User: What surface does this nanobody cover on its target, a bacterial DUF2203 family protein?

Target: MERKERRYFTVEEARALVPRLRGLLIALQAEKRELDQLLGELRRLAPLAFLNGHGAQLERIEQRVAELTRSIREKVRVIHQLGVEVKDLDMGIVDFPSLRDGREVYLCWRVDEPTVAYWHDLDAGFRGRQPLEE

Starting nanobody: DVQLVESGGGLVQAGGSLRLSCAASGFTFGLYDMYWGRQAPGKGREWVSGIKAFLDNTAYASSVKGRFTISRDNAKNTLYLQMNNLKPEDTALYYCARGASIDSDPDYWGQGTQVTVSS

Predicted starting complex, target first:
């Protein structure tokens, strides 16, 4: 069991996880995009389920949705077990609990960014983040 | 077959609390973003709170932040809204809604449950 109780990351500790987190988050983004597409297809096809030729297609889509759901949940679980909080699956945003001048903050990273370079207060969120190096 | 059924509304004095429930059926509840909205008499619909699928990230309208808490129980297919420190301006028909997977606009709404806050 790899569940961690509340862990605070230094900037260096958070940055060390970036390569592993990037791989997980890119896969999550791709799975979430496929899931969203399939949910759109189910919405279109559900009224047609009783017509000839649609039952097998619907079943295949539902099976893939179940697979993606399990895979997404497992990857989110893995990230959470590292002590990192996933904040947005589509944008690939994670927060690392951290301390700044003795108070709790988040170090904030979006998967498209080269490294962890921002922080924000607990209630400020991604949009309220500030550079670590001013 | 998508159904959203709200309950838990009623008459309450200002400063009181209520907990709303929304029972969902006809879809895989845990895959969808869920929202609470409200409509006061003679006014348009107002977004109140939302909770995202998978991550359970929450957001609130500024008028209710700190007083209302959205939550979900995916095992029971139920969405909740805990409303504390209620004010007369919170009087409205409260409804839950399901988010669309392609588009942020909701695609299904419940009929709502009435909340009346007396001064």
């Amino acid at each position: 069991m790899e569940r961690k109780e509340r862990r605070y990351f230094t900037v260096e500790e958070a940055r060390a996880l970036v390569p592993r987190l990037r791989g997980l988050l890119i896969a999550l983004q791709a799975e979430k995009r496929e899931l969203d597409q399939l949910l759109g297809e189910l919405r279109r096809l559900a009224p047609l389920a009783f017509l000839n030729g649609h039952g097998a297609q619907l079943e295949r889509i539902e099976q893939r949705v179940a697979e993606l759901t399990r895979s997404i949940r497992e990857k989110v679980r893995v990230i959470h077990q590292l002590g990192v909080e996933v904040k947005d699956l589509d944008m690939g945003i994670v927060d690392f609990p951290s301390l700044r001048d003795g108070r709790e903050v988040y170090l904030c990273w979006r998967v498209d960014e080269p490294t962890v370079a921002y922080w924000h207060d607990l209630d400020a969120g991604f949009r309220g983040r500030q550079p670590l190096e001013e | 077959d998508v159904q959203l059924v709200e309950s838990g509304g009623g008459l309450v004095q200002a400063g009181g609390s209520l907990r709303l429930s929304c029972a969902a059926s006809g879809f895989t509840f845990g895959l969808y973003d869920m929202y609470w909205g409200r409509q006061a008499p003679g006014k348009g619909r107002e977004w109140v709170s939302g909770i995202k699928a998978f991550l359970d990230n929450t957001a609130y309208a500024s008028s209710v932040k700190g007083r209302f808490t959205i939550s979900r129980d995916n095992a029971k297919n139920t969405l909740y809204l805990q409303m504390n420190n209620l004010k007369p301006e919170d009087t409205a028909l409260y409804y839950c809604a399901r988010g669309a997977s392609i588009d942020s606009d909701p695609d299904y709404w419940g009929q709502g449950t009435q909340v009346t806050v007396s001064s």

Advisor: It covers a mostly helical face, spanning target residues K32 to A46 and E62 to V76, plus a short strand and loop at V86 to L89. Hydrophobic side chains lie there among charged ones. All structures and binding effects here are computed, and none is measured. Numbering runs sequentially along each chain, without an antibody scheme.

User: What does N57Y do in the binder's CDR2?

Advisor: It is predicted to diminish binding, so the starting design remains the incumbent, the best so far. Binder N57 hydrogen-bonds to the backbone of target K87, whereas the mutant cannot be placed reliably. A bulky ring may fit poorly so close to the strand.

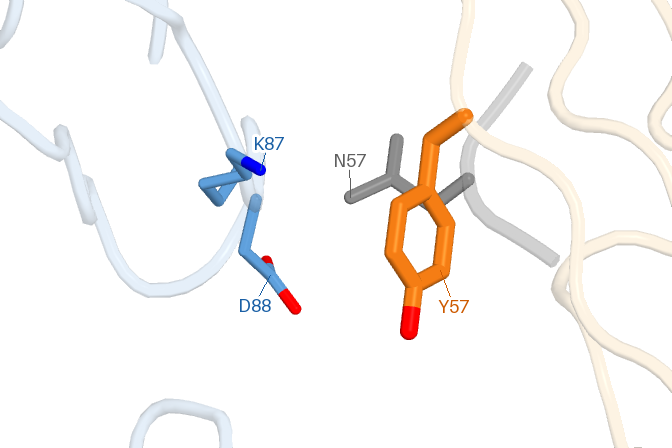
Binder swap N57Y near target K87 and D88, with the old side chain gray, the new one orange and target residues blue. Here and below, any dashes link polar atoms that lie close in one sampled model; only those that persist from model to model count as bonds in the text.

User: And D103S, in CDR3?

Advisor: The modelled interface improves greatly, and this mutant becomes the incumbent. Neither aspartate nor serine keeps a contact with the target, but nearby binder S101 gains hydrogen bonds to the backbone of target D36 and G40. The effect looks indirect: removing a negative charge may let the loop settle against a helix that carries its own acidic residues.

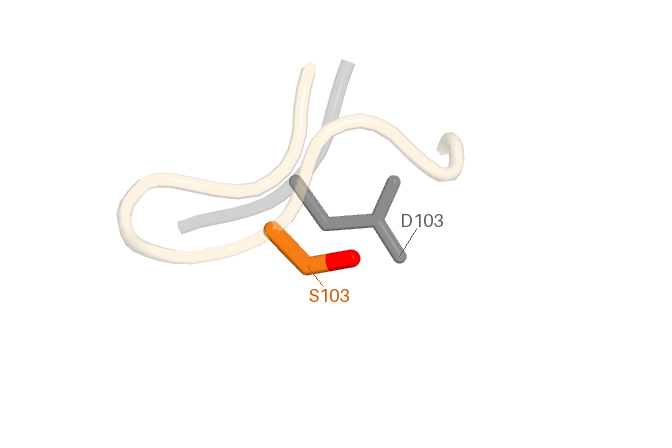
Binder swap D103S, with no target residue near enough to draw.

User: How does Y32H fare in CDR1?

Advisor: It scores below the incumbent and is dropped. Binder Y32 rests against target L39, while histidine finds no lasting partner. Both new hydrogen bonds from binder S101 disappear too, as does the packing of binder D107 against target R43. The larger tyrosine ring probably covers the leucine and helps support CDR3.

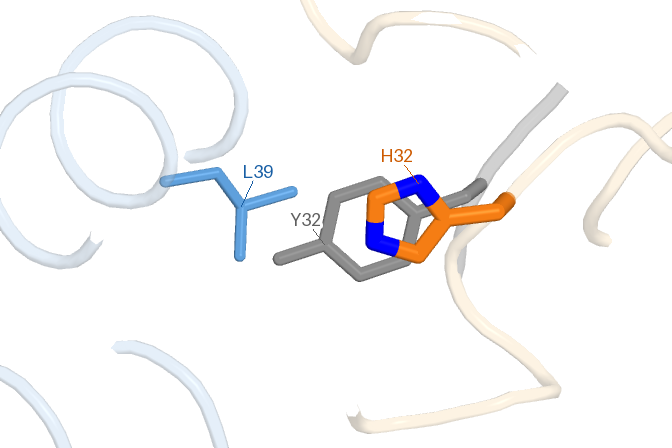
Binder swap Y32H beside target L39.

User: What about N57D?

Advisor: That swap is predicted to be severely damaging, so asparagine stays. Its amide lies against target K87 and bonds to that residue's backbone, but with aspartate no dependable binding arrangement emerges. Aspartate is similar in size, yet cannot donate a hydrogen bond and would bring negative charge near target D88. Together with the tyrosine result, this suggests a preference for a compact, neutral side chain.

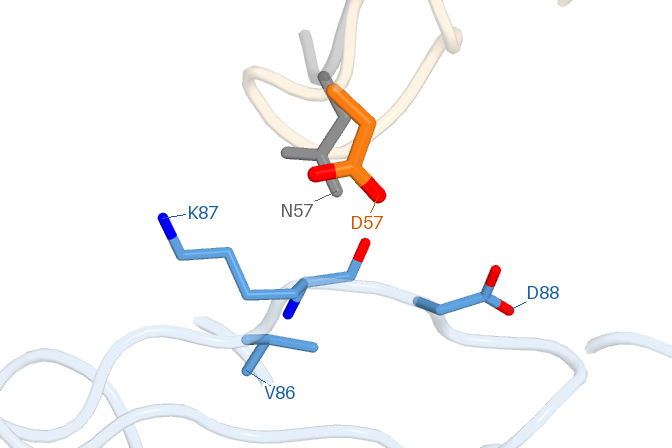
Binder swap N57D, overlaid on the earlier design's pose, with target V86, K87 and D88.

User: What happens with F54W in CDR2?

Advisor: The modelled interface deteriorates sharply, and phenylalanine is kept. Binder F54 nestles among target L35, T69, I72, R73 and L89, linking both helices to the loop. The tryptophan mutant has no trustworthy placement, plausibly because the double ring is too large for this pocket.

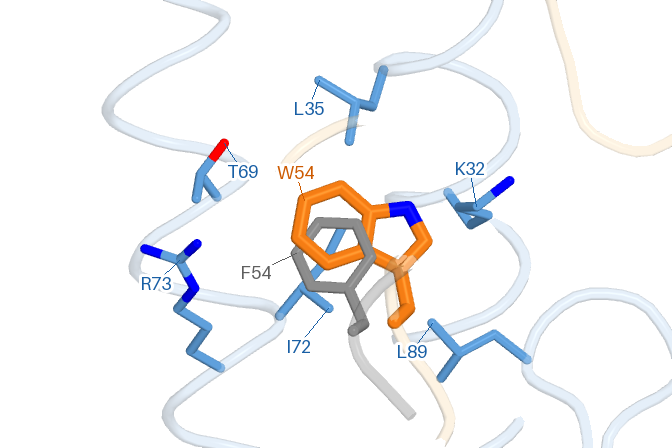
Binder swap F54W, overlaid on the earlier design's pose, among target K32, L35, T69, I72, R73 and L89.

User: And L55D, next door?

Advisor: It is predicted to diminish binding and is set aside. Binder L55 lies across target V76 and the stretch from V86 to L89. Aspartate holds none of these contacts, and the nanobody sits differently. Burying a charge is costly, which likely makes it a poor substitute on this partly hydrophobic patch.

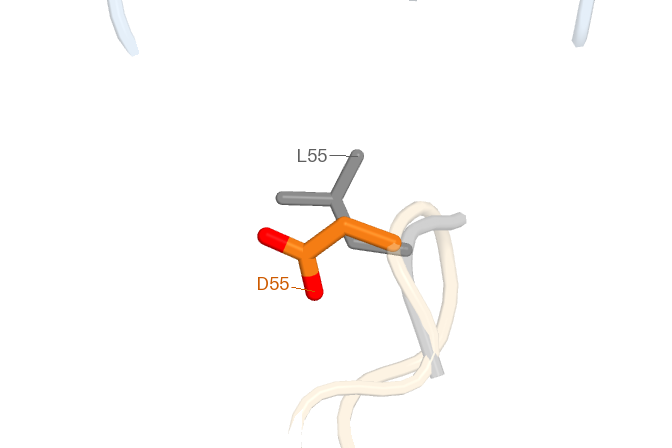
Binder swap L55D, with the old binder overlaid on the new pose and no target residue near enough to draw.

User: How does I102G in CDR3 compare?

Advisor: It scores above the incumbent, which now becomes I102G/D103S. Binder I102 touches target G40, and glycine has no stable contact. Binder S101 also loses its hydrogen bonds to target D36 and G40 and its packing against L39. These losses do not explain the gain, though glycine may allow a less strained loop.

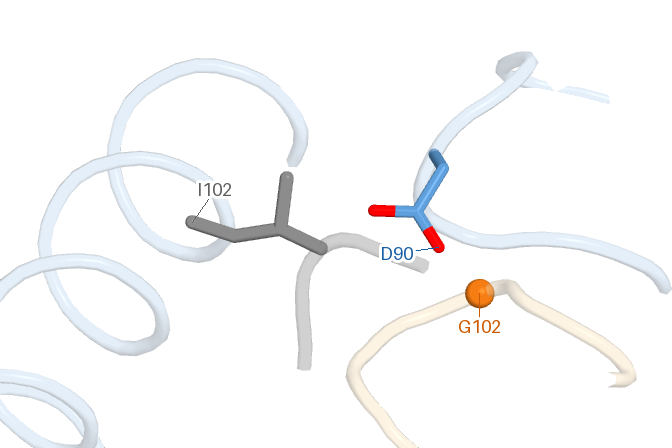
Binder swap I102G, with the old binder overlaid on the new pose, near target D90.

User: What does Y32M do?

Advisor: The modelled interface deteriorates, so tyrosine remains. Methionine fails to maintain the contact with target L39. Binder S101 also leaves target D36, and binder D107 loses its salt bridge to target R43. Since histidine falls short too, neither a ring nor hydrophobicity alone seems sufficient here.

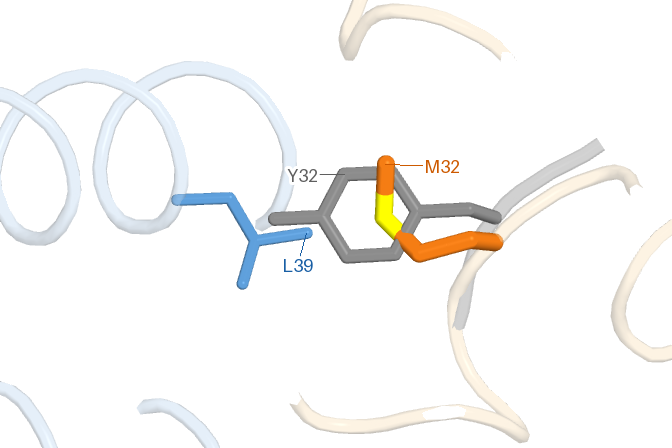
Binder swap Y32M beside target L39.

User: And S101E in CDR3?

Advisor: It is predicted to be tolerated, with no clear change, and the incumbent keeps serine. Binder S101 touches target D36, while glutamate also reaches L39 and forms a salt bridge with R43. Meanwhile, binder D107 loses its own bridge to that arginine, so one ion pair apparently just replaces another.

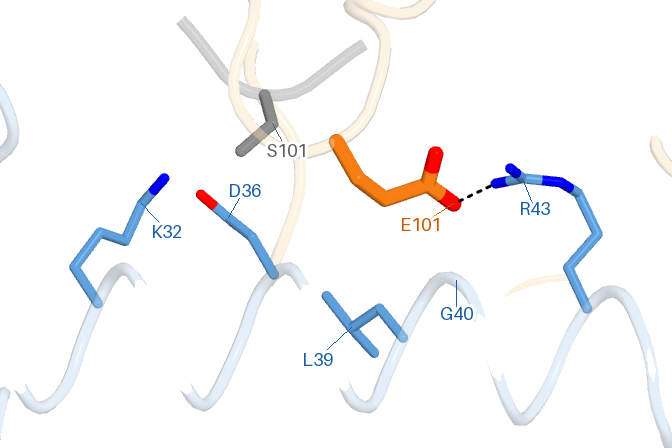
Binder swap S101E with target K32, D36, L39, G40 and R43.

User: What about D107S in the same loop?

Advisor: This mutant scores below the incumbent and is not retained. Binder D107 pairs with target R43, whereas serine makes no persistent contact. Unlike the previous swap, this one supplies no replacement charge, suggesting that an acidic partner for the arginine is useful.

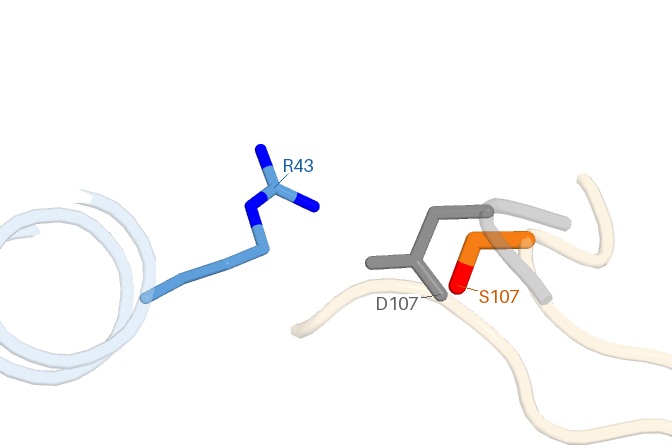
Binder swap D107S beside target R43.

User: How does L31Y fare in CDR1?

Advisor: It is predicted to diminish binding substantially, leaving the incumbent unchanged. Binder L31 sits against target L39 and T69, and tyrosine keeps both while adding V65. The contacts alone do not account for the drop, but the large ring may crowd the space between the helices.

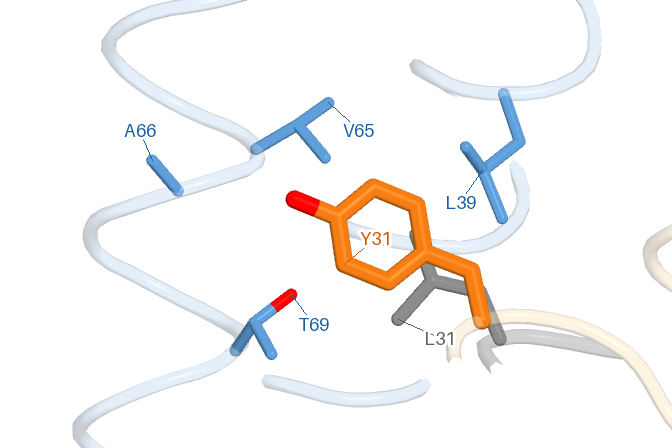
Binder swap L31Y with target L39, V65, A66 and T69.

User: And L31A?

Advisor: That swap is predicted to boost binding, making L31A/I102G/D103S the incumbent. Alanine keeps target T69 and exchanges L39 for L35. Binder T28 now meets target V65 and T69, and binder S101 reaches target L39. A smaller residue may let CDR1 sit closer, consistent with the tyrosine result.

Binder R98 also ceases to lie near the similarly charged target R43, which could relieve repulsion. The gain comes despite losing the salt bridge from binder K52 to target D88 and the hydrogen bond from binder N57 to target K87, so neither appears indispensable.

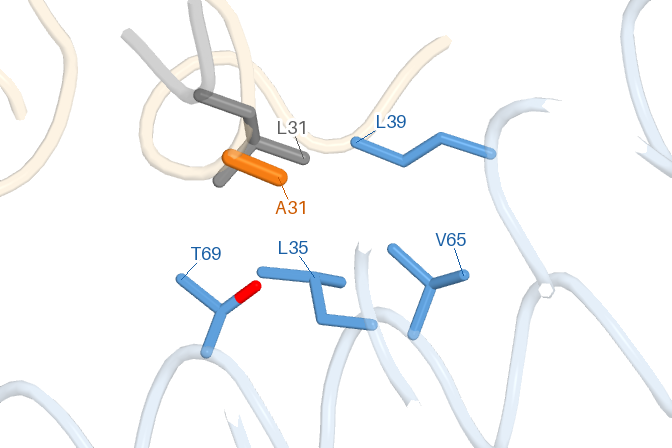
Binder swap L31A with target L35, L39, V65 and T69.

User: What does F27D do in CDR1?

Advisor: It is predicted to be damaging, so phenylalanine stays. Binder F27 only grazes target E62, and aspartate just brushes A66. Binder T28 trades packing against target T69 for E62, binder A31 gains target L39, and the backbone of binder A53 bonds to target R73. These shifts offer no clear explanation. Perhaps the phenylalanine supports the shape of CDR1.

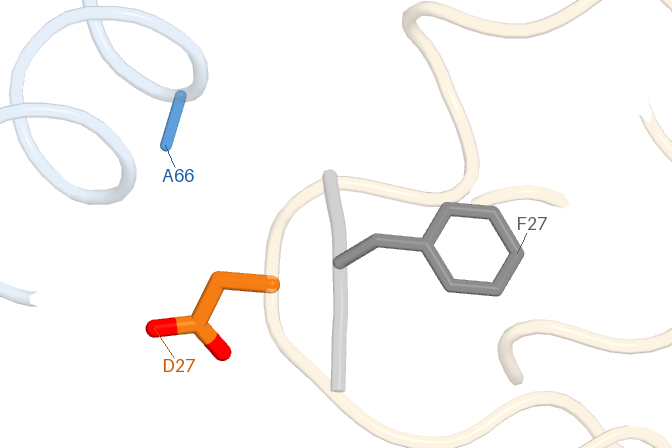
Binder swap F27D, with the old binder overlaid on the new pose, near target A66.

User: What about D105E in CDR3?

Advisor: The mutant scores about level with the incumbent and is not adopted. Neither side chain engages the target consistently, so lengthening it while preserving the charge probably matters little.

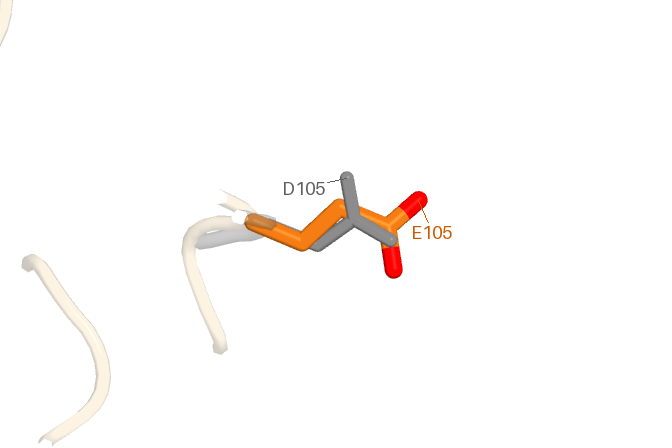
Binder swap D105E, with no target residue near enough to draw.

User: And T28I in CDR1?

Advisor: Predicted binding is essentially unchanged, and threonine is retained. Binder T28 hydrogen-bonds to target E62 and lies against V65 and T69. Isoleucine gives up the bond, keeps that packing and adds A66, while binder F54 loses touch with target K32. The extra nonpolar contact may offset those losses.

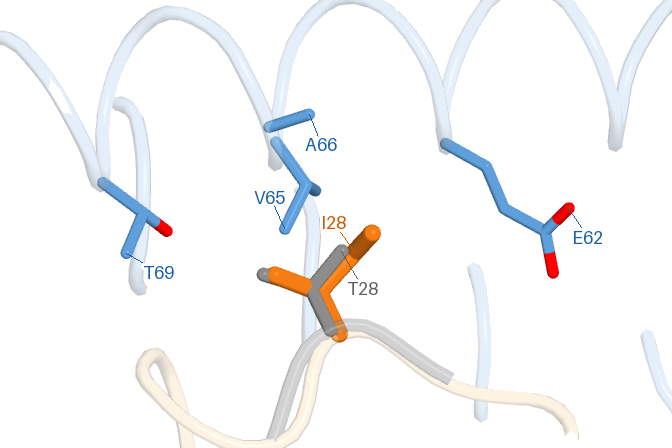
Binder swap T28I with target E62, V65, A66 and T69.

User: Which design ranks highest overall?

Advisor: L31A/I102G/D103S, which scores far above the start and has a confidently predicted interface.

Its sequence: DVQLVESGGGLVQAGGSLRLSCAASGFTFGAYDMYWGRQAPGKGREWVSGIKAFLDNTAYASSVKGRFTISRDNAKNTLYLQMNNLKPEDTALYYCARGASGSSDPDYWGQGTQVTVSS

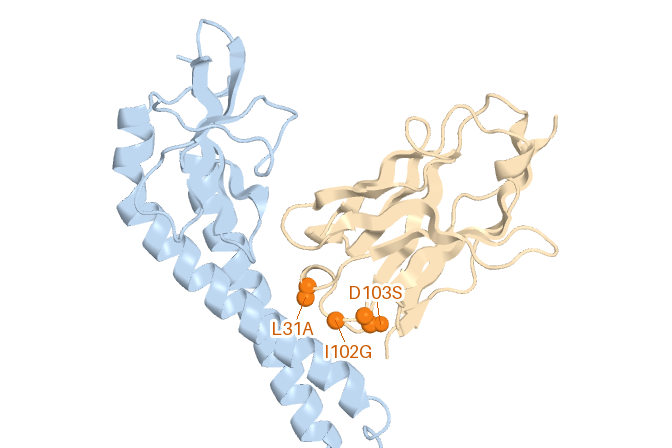
The whole final complex, with the target pale blue, the binder pale orange and side chains that differ from the start as orange spheres.

User: So what does this target want from a binder?

Advisor: The predictions favor a hydrophobic anchor in CDR2, with binder F54 in the pocket around target L35, I72 and L89, and binder L55 over target V76 and the strand. In CDR1, they favor a small alanine at 31 and tyrosine at 32 against target L39, with the backbone of binder G30 bonding to target R73. Binder position 28 accepts threonine or isoleucine.

In CDR3, they favor glycine at 102 and serine at 103, although neither holds a direct contact. Binder S101 meets target D36 and L39, and glutamate is tolerated there. Aspartate is preferred to serine at binder position 107, though its bridge to target R43 is not among the final design's main contacts.

On the binder, the predictions argue against extra bulk at 31 or 54, aspartate at 27, 55 or 57, tyrosine at 57, and histidine or methionine at 32.